# Editing a nanobody against a 2'-5' RNA ligase family protein

The site on this target, a 2'-5' RNA ligase family protein from Alphaproteobacteria, posed a problem of mixed chemistry. Its helices placed acidic and basic side chains beside alanines and a tryptophan, while an adjoining loop offered nonpolar rings and backbone groups. A binder had to cover the greasy patches without leaving nearby charges unpartnered.

Target sequence: MLVIVSRLDIGAADRKWIEGIRRDHDPQRAIIDAHFTHVFPFAFSSTAEVISHAATIAASTDVVTFQLSKAAAVRDATAPRSLVFLLPTEGELEIRRLHDRLYSGVLAPMLRADIPFVSHVTVAAFDRNDEAERMARELEPFNTQGKLTAMDLLEFDGATVTELHRFQFR

Starting nanobody, 115 residues: EVQLVESGGGLVQAGESLRLSCAASGSIDKYAIMGWYRQPPGKQREGVAAIKYDGITDYAESVKGRFAISKANAKNTVYLQMNSLRPEDTAVYYCKVWNDGKNYWGQGTQVTVSS

Predicted complex (target, then binder):
């Protein structure tokens, strides 16, 4: 499975805070650090075509300045669990535009039109929704400012993540 | 290994001010985040204000412009100045410290605002 993400360029204190939450509550903490997902996991026969497409999009994408200052509990569509998201209150439109541009050309068929896109950073998973809701309430207020300077094409084989290519933004 | 003691709660009339204090003791990391939370009667606990190690603050929308969080690093103490108090500010107020992956909570101090 392939996926396209951006990792966070944030200050050391904010990184320690976010990764501290994930250490205790995020099953993916050991697989990948905190990130935005731009293109969700998909199967594709030609990695080279995906790289060419993503490179074209990245070449016309400016560095995104963002602010995370809201948290939400969201029921996971793929598993019987609830997730805690950090949501951008600045940079959301730029991330949405990047998502939409990536889901064009060779990747257009991979878009799940039945699932609305919400740009987010996942920090926790809970079996119980009330625990996720409590964490979301208790994380606020907060303010994490940062940048997205690149995006990464990753391969996920069920246990490990392999970085196939990194695309710098302009 | 962080201990928190709140003080400064009480009964006041609408429009008055209170200042809450939270003295923190124990091993506090330089990246610790300190904040104030409140639990109104019959409601879930909610965030009020937070302050990062570099002095950056953030507030719940319902208290912006009325409340101010500050800290005295030499005393390991965080303050909440509450101005223009309203009856809906009535709650138990808790100090919280996030320190090296763990959240520590104070015992709570009651604030009651009568009309």

Every structure and outcome here came from computer prediction, not from experiment. Residues are numbered sequentially along each chain, not by an antibody scheme.

In the starting model, the binder's CDR1 and CDR3 gathered around target A13, K16 and W17. CDR2 reached target A13, D14 and P141 to N143, and the framework met target R137 and E138. Each mutant was compared with the parent sequence, meaning the best design up to that point.

## K52L

The predicted effect of K52L was to reduce binding sharply. In CDR2, K52 had formed a salt bridge with target D14 and a hydrogen bond to the backbone of target N143. Leucine can make neither, which probably explains why the mutant could not be placed reliably on the target.

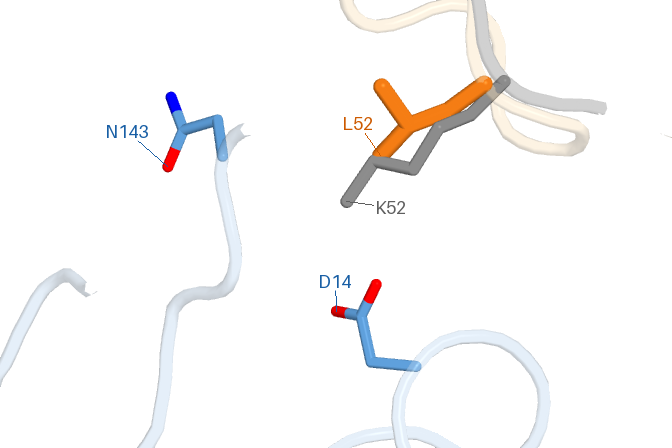
K52L laid onto the earlier pose beside target D14 and N143, with the old side chain gray, the new one orange and target residues blue. The close-ups each come from a single predicted structure, whose polar contacts are dashed; the text follows the consensus of the predictions, so the two can differ.

## W98E

When W98E was introduced, predicted binding fell steeply. W98, in CDR3, had rested against target K16 and W17, and the mutant had no trustworthy pose. Glutamate might seem a natural partner for lysine, but the broad indole face was probably worth more here than a charge.

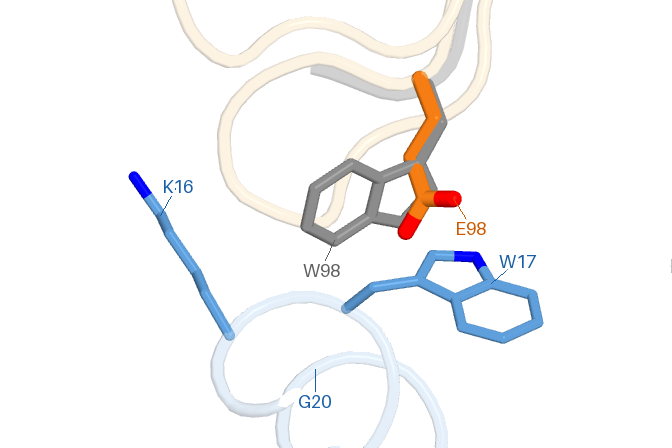
W98E laid onto the earlier pose, with target K16, W17 and G20.

## Y31P/D100E

With Y31P and D100E together, the binder was expected to bind far worse. Y31 in CDR1 had covered target A13 and K16, while D100 in CDR3 had paired with that lysine. No dependable pose emerged. Proline removes the aromatic ring and constrains the backbone, and glutamate lengthens the acid, but this mutant could not separate their effects.

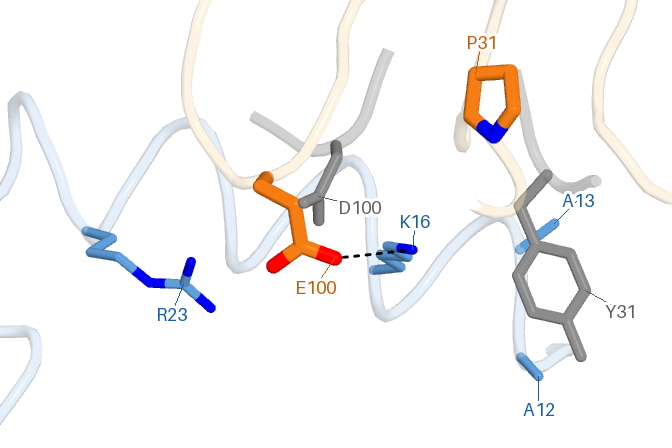
Y31P/D100E with target A12, A13, K16 and R23.

## Y31F

Y31F made the binder a better one in the prediction. Phenylalanine lay against target A13 and K16 just as tyrosine had, so the contacts alone did not explain the gain. A ring without a hydroxyl may better suit alanine's methyl group and lysine's hydrocarbon stem. Y31F joined the parent sequence.

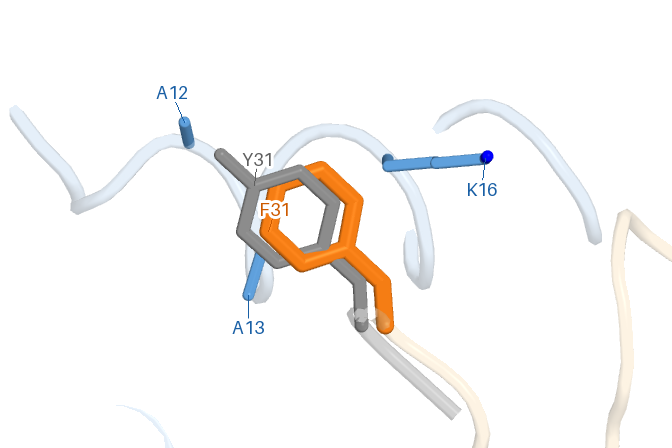
Y31F with target A12, A13 and K16.

## K52L/W98E

What K52L/W98E did to predicted binding was weaken it greatly. The pair removed the lysine that held target D14 and N143 and the tryptophan that covered target K16 and W17, and the model found no convincing placement. Each edit had already been damaging alone, and F31 did not offset them.

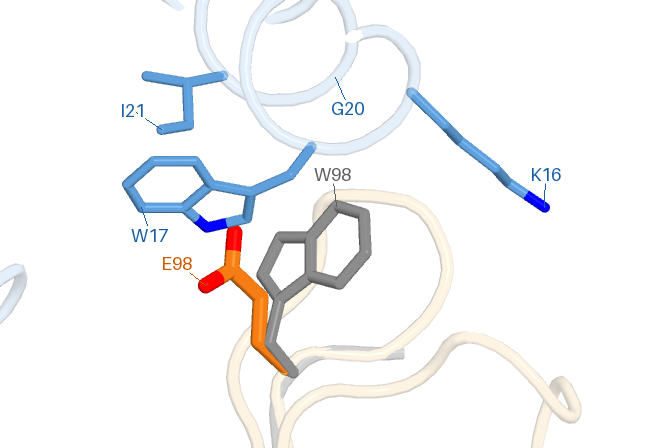
The W98E edit of this mutant laid onto the earlier pose, with target K16, W17, G20 and I21.

## D100E

When D100E was introduced alone, modelled binding declined severely. In the parent sequence, D100 formed a salt bridge with target K16, and its backbone hydrogen-bonded to target R23. The mutant's pose was too uncertain to read. Since the charge was unchanged, the extra methylene probably spoiled the fit.

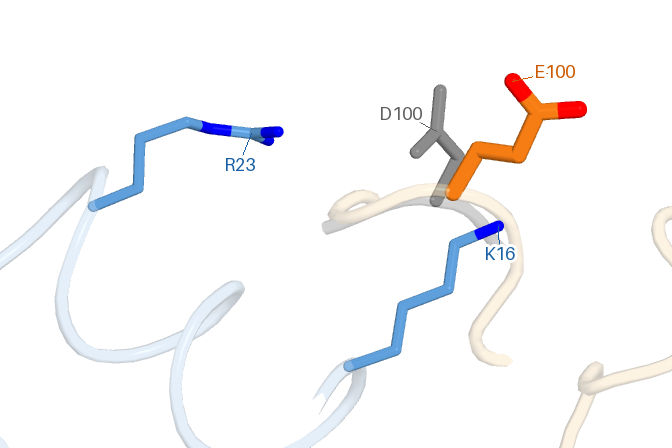
D100E with target K16 and R23.

## F31Q

With F31Q, the binder was predicted to bind much worse. The ring that had lain on target A13 and K16 became a flexible polar amide, and no reliable pose remained. This suggested that the patch favored a flat, nonpolar partner.

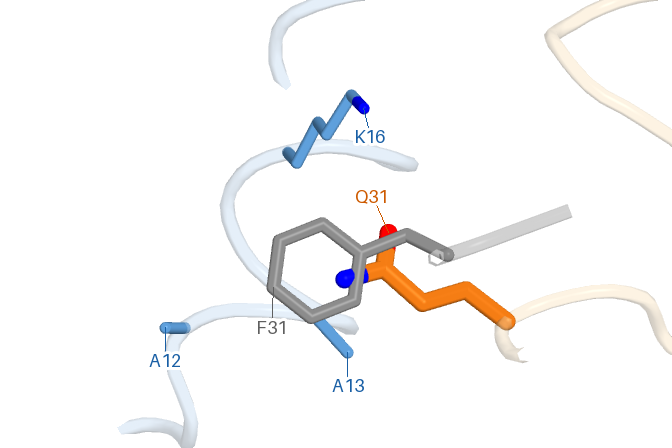
F31Q with target A12, A13 and K16.

## W98E on the F31 parent

W98E made this parent sequence a far weaker binder in the model. The indole covering target K16 and W17 was gone, and the complex again could not be modelled with confidence. Phenylalanine at binder position 31 apparently could not make up for it.

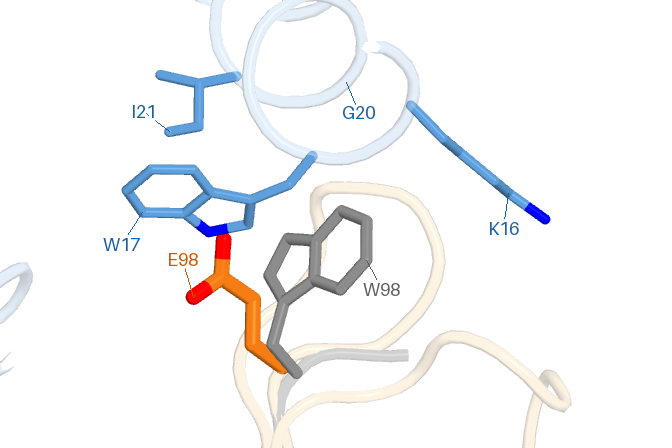
W98E laid onto the earlier pose, with target K16, W17, G20 and I21.

## A32I/D58S

The computed effect of A32I/D58S was to improve binding. Position 32, in CDR1, had no lasting target contact with either side chain. In CDR2, S58 kept aspartate's contacts with target P141 and F142 and added a hydrogen bond to the backbone of target N143. Binder F31 also reached target A12.

A neutral serine may be easier to bury against those rings, and isoleucine may have adjusted CDR1, but neither edit was tested alone. Both entered the parent sequence.

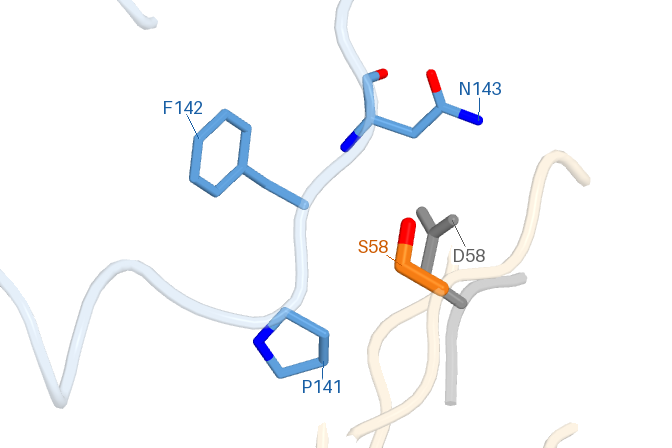
The D58S edit with target P141, F142 and N143.

## K52L on the I32/S58 parent

When K52L was introduced here, predicted binding again dropped sharply. Leucine removed the amine that had linked target D14 and the N143 backbone, and no credible pose was found. The need for that polar group appeared to persist in the new background.

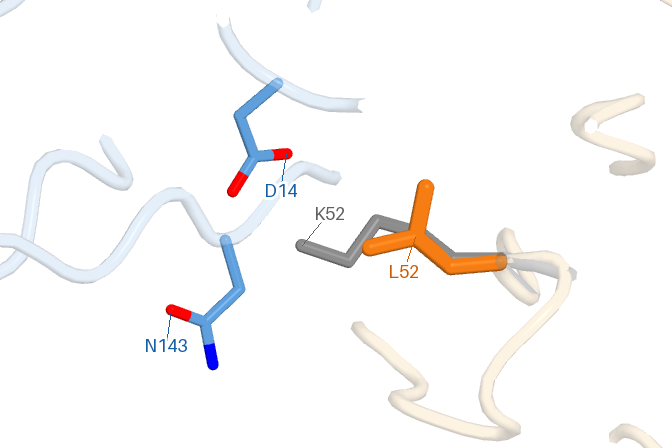
K52L laid onto the earlier pose, with target D14 and N143.

## I33R

With I33R, the binder was expected to bind better. I33, in CDR1, had touched target W17. Arginine preserved that contact and added a salt bridge to target D14, already the partner of binder K52. Its length probably let it serve both the aromatic ring and the nearby acid. I33R was carried into the parent sequence.

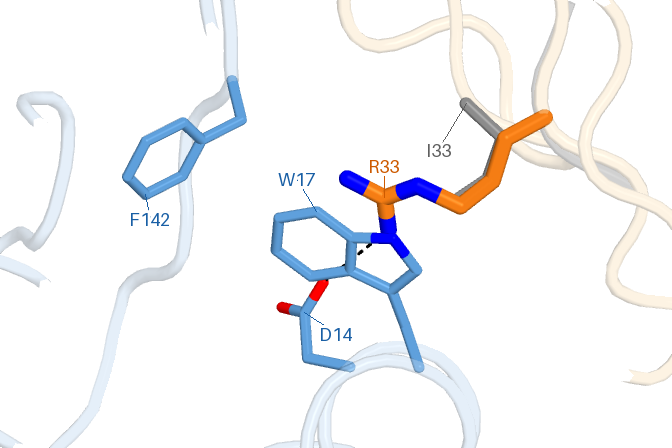
I33R with target D14, W17 and F142.

## N103T

N103T left predicted binding essentially unchanged. Neither asparagine nor threonine at this CDR3 position engaged the target consistently, as might be expected of a tolerated swap between small polar residues. The parent sequence kept N103.

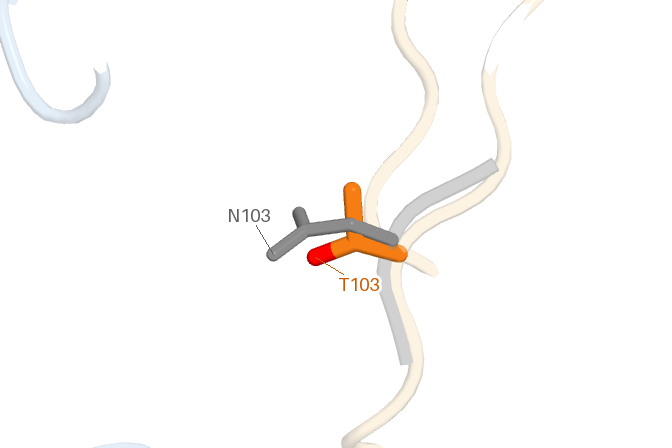
N103T, with no target residue close enough to be drawn.

## D100E on the R33 parent

The predicted effect of D100E here was to reduce binding. E100 gave up aspartate's salt bridge to target K16 and only grazed target R23. Binder D29 also lost its bridge to K16, and F31 left target A12 and A13.

New contacts, from binder I32 to target A13 and from R33 to target F142 and the P141 backbone, did not compensate. The longer acid seemed to unsettle the whole arrangement around K16.

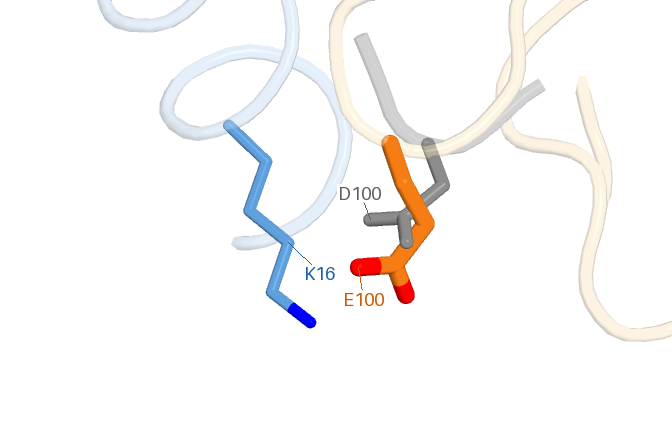
D100E with target K16.

## W98E on the R33 parent

When W98E was introduced into this background, modelled binding declined. E98 hydrogen-bonded to target W17 in place of tryptophan's packing against K16 and W17. Binder I32 moved onto those residues and R33 bonded to the target L139 backbone, but D29 lost target K16 and F31 lost A12 and A13. A hydrogen bond was apparently a poor substitute for the indole.

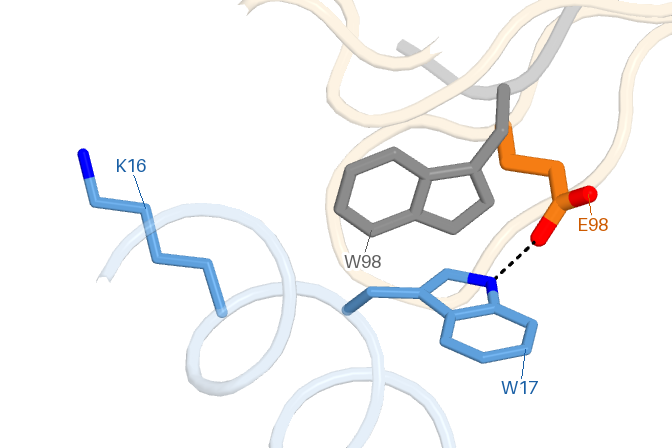
W98E with target K16 and W17.

## F31M

With F31M, the binder was predicted to bind far worse. Phenylalanine had covered target A12, A13 and K16, whereas methionine held no stable contact. Binder I32 reached A13, but D29 and D100 lost their salt bridges to K16. Hydrophobicity alone seemed insufficient, and the rigid ring may also have helped position the lysine.

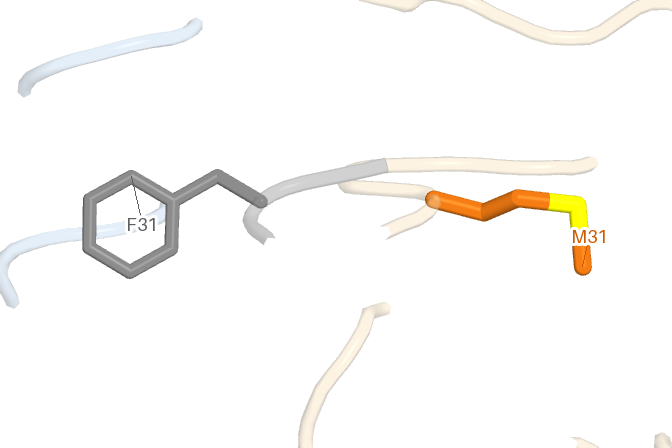
F31M with the old binder laid onto the new pose and no target residue close enough to be drawn.

## I56S

I56S made the binder much weaker in the prediction. Neither side chain at this CDR2 position had a persistent target contact, so the effect was presumably indirect. Binder D29 lost target K16 and F31 lost A12 and A13, while I32 settled on K16 and W17 and R33 bonded to the L139 backbone. Isoleucine may have supported the shape of the binder's loops.

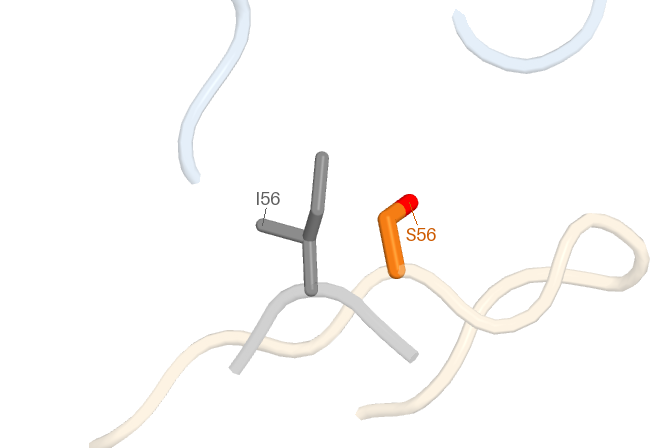
I56S, with no target residue close enough to be drawn.

## I28L

What I28L did to computed binding was lower it. Neither isomer at this CDR1 position made steady contact with the target, and the contacts did not explain the decline. The different branching may have altered packing within the loop.

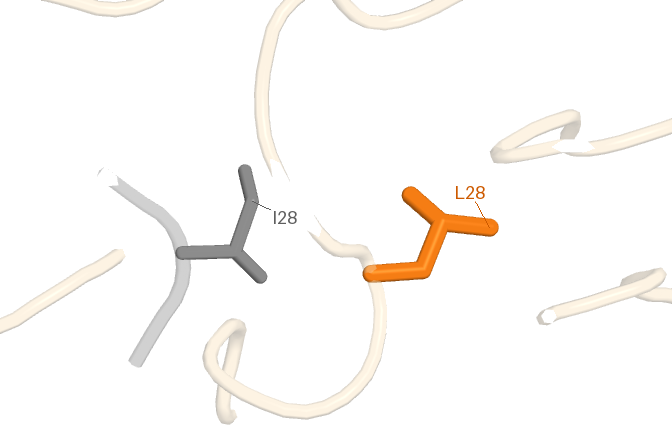
I28L with the old binder laid onto the new pose and no target residue close enough to be drawn.

## Y53R

When Y53R was introduced, predicted binding declined. Y53, in CDR2, had sat against target A13, which arginine only brushed. Binder F31 lost target A12 and A13, and D29 lost K16, although I32 gained A13 and K16 and R33 bonded to the P141 backbone. A flexible, charged chain probably covered the alanine less well than a ring.

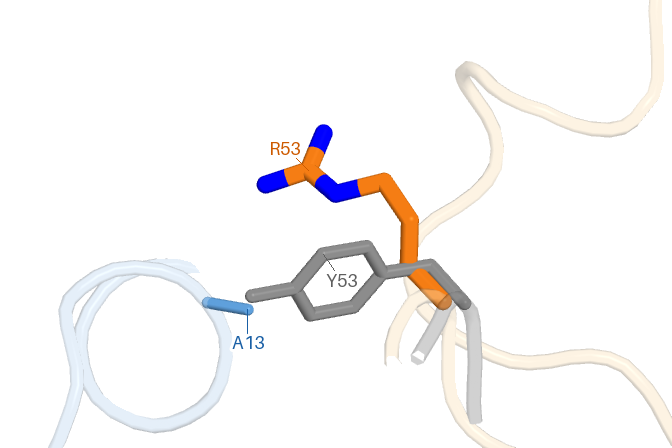
Y53R with target A13.

## The resulting design

The best design overall carried Y31F/A32I/I33R/D58S. It was predicted to bind far better than the starting nanobody, and its interface was modelled with confidence. S58 still lay against target P141 and F142, though its hydrogen bond to N143 was absent from this model.

Final sequence: EVQLVESGGGLVQAGESLRLSCAASGSIDKFIRMGWYRQPPGKQREGVAAIKYDGITSYAESVKGRFAISKANAKNTVYLQMNSLRPEDTAVYYCKVWNDGKNYWGQGTQVTVSS

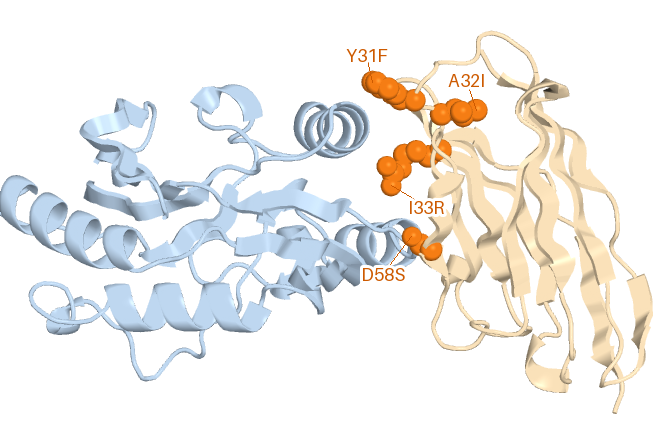
The whole final complex, with the target pale blue, the binder pale orange and the side chains that differ from the start as orange spheres.

## What this target wants from a binder

The predictions favored aromatic cover over the target helix: binder F31 on A12, A13 and K16, Y53 on A13, and W98 on K16 and W17. Around these rings they favored matched charges, with binder K52 and R33 on target D14, and D29 and the short acid D100 on target K16. Serine at binder position 58 suited the target's P141 and F142, although its benefit was seen only together with I32.

The framework carried the rest of the modelled interface. Binder Q44 met target R137, while Y37, R45 and W105, joined by K96 of CDR3, surrounded target E138. These positions and D29 were never edited, so their preferences remained untested.

The predictions argued against swapping the aromatic rings for flexible or charged chains, putting leucine at 52, or lengthening the acid at 100. They also favored keeping binder I28 and I56, which mattered despite having no steady contact with the target. The recurring warning sign was a shift of CDR1 that took F31 off target A12 and A13 and separated D29 from K16.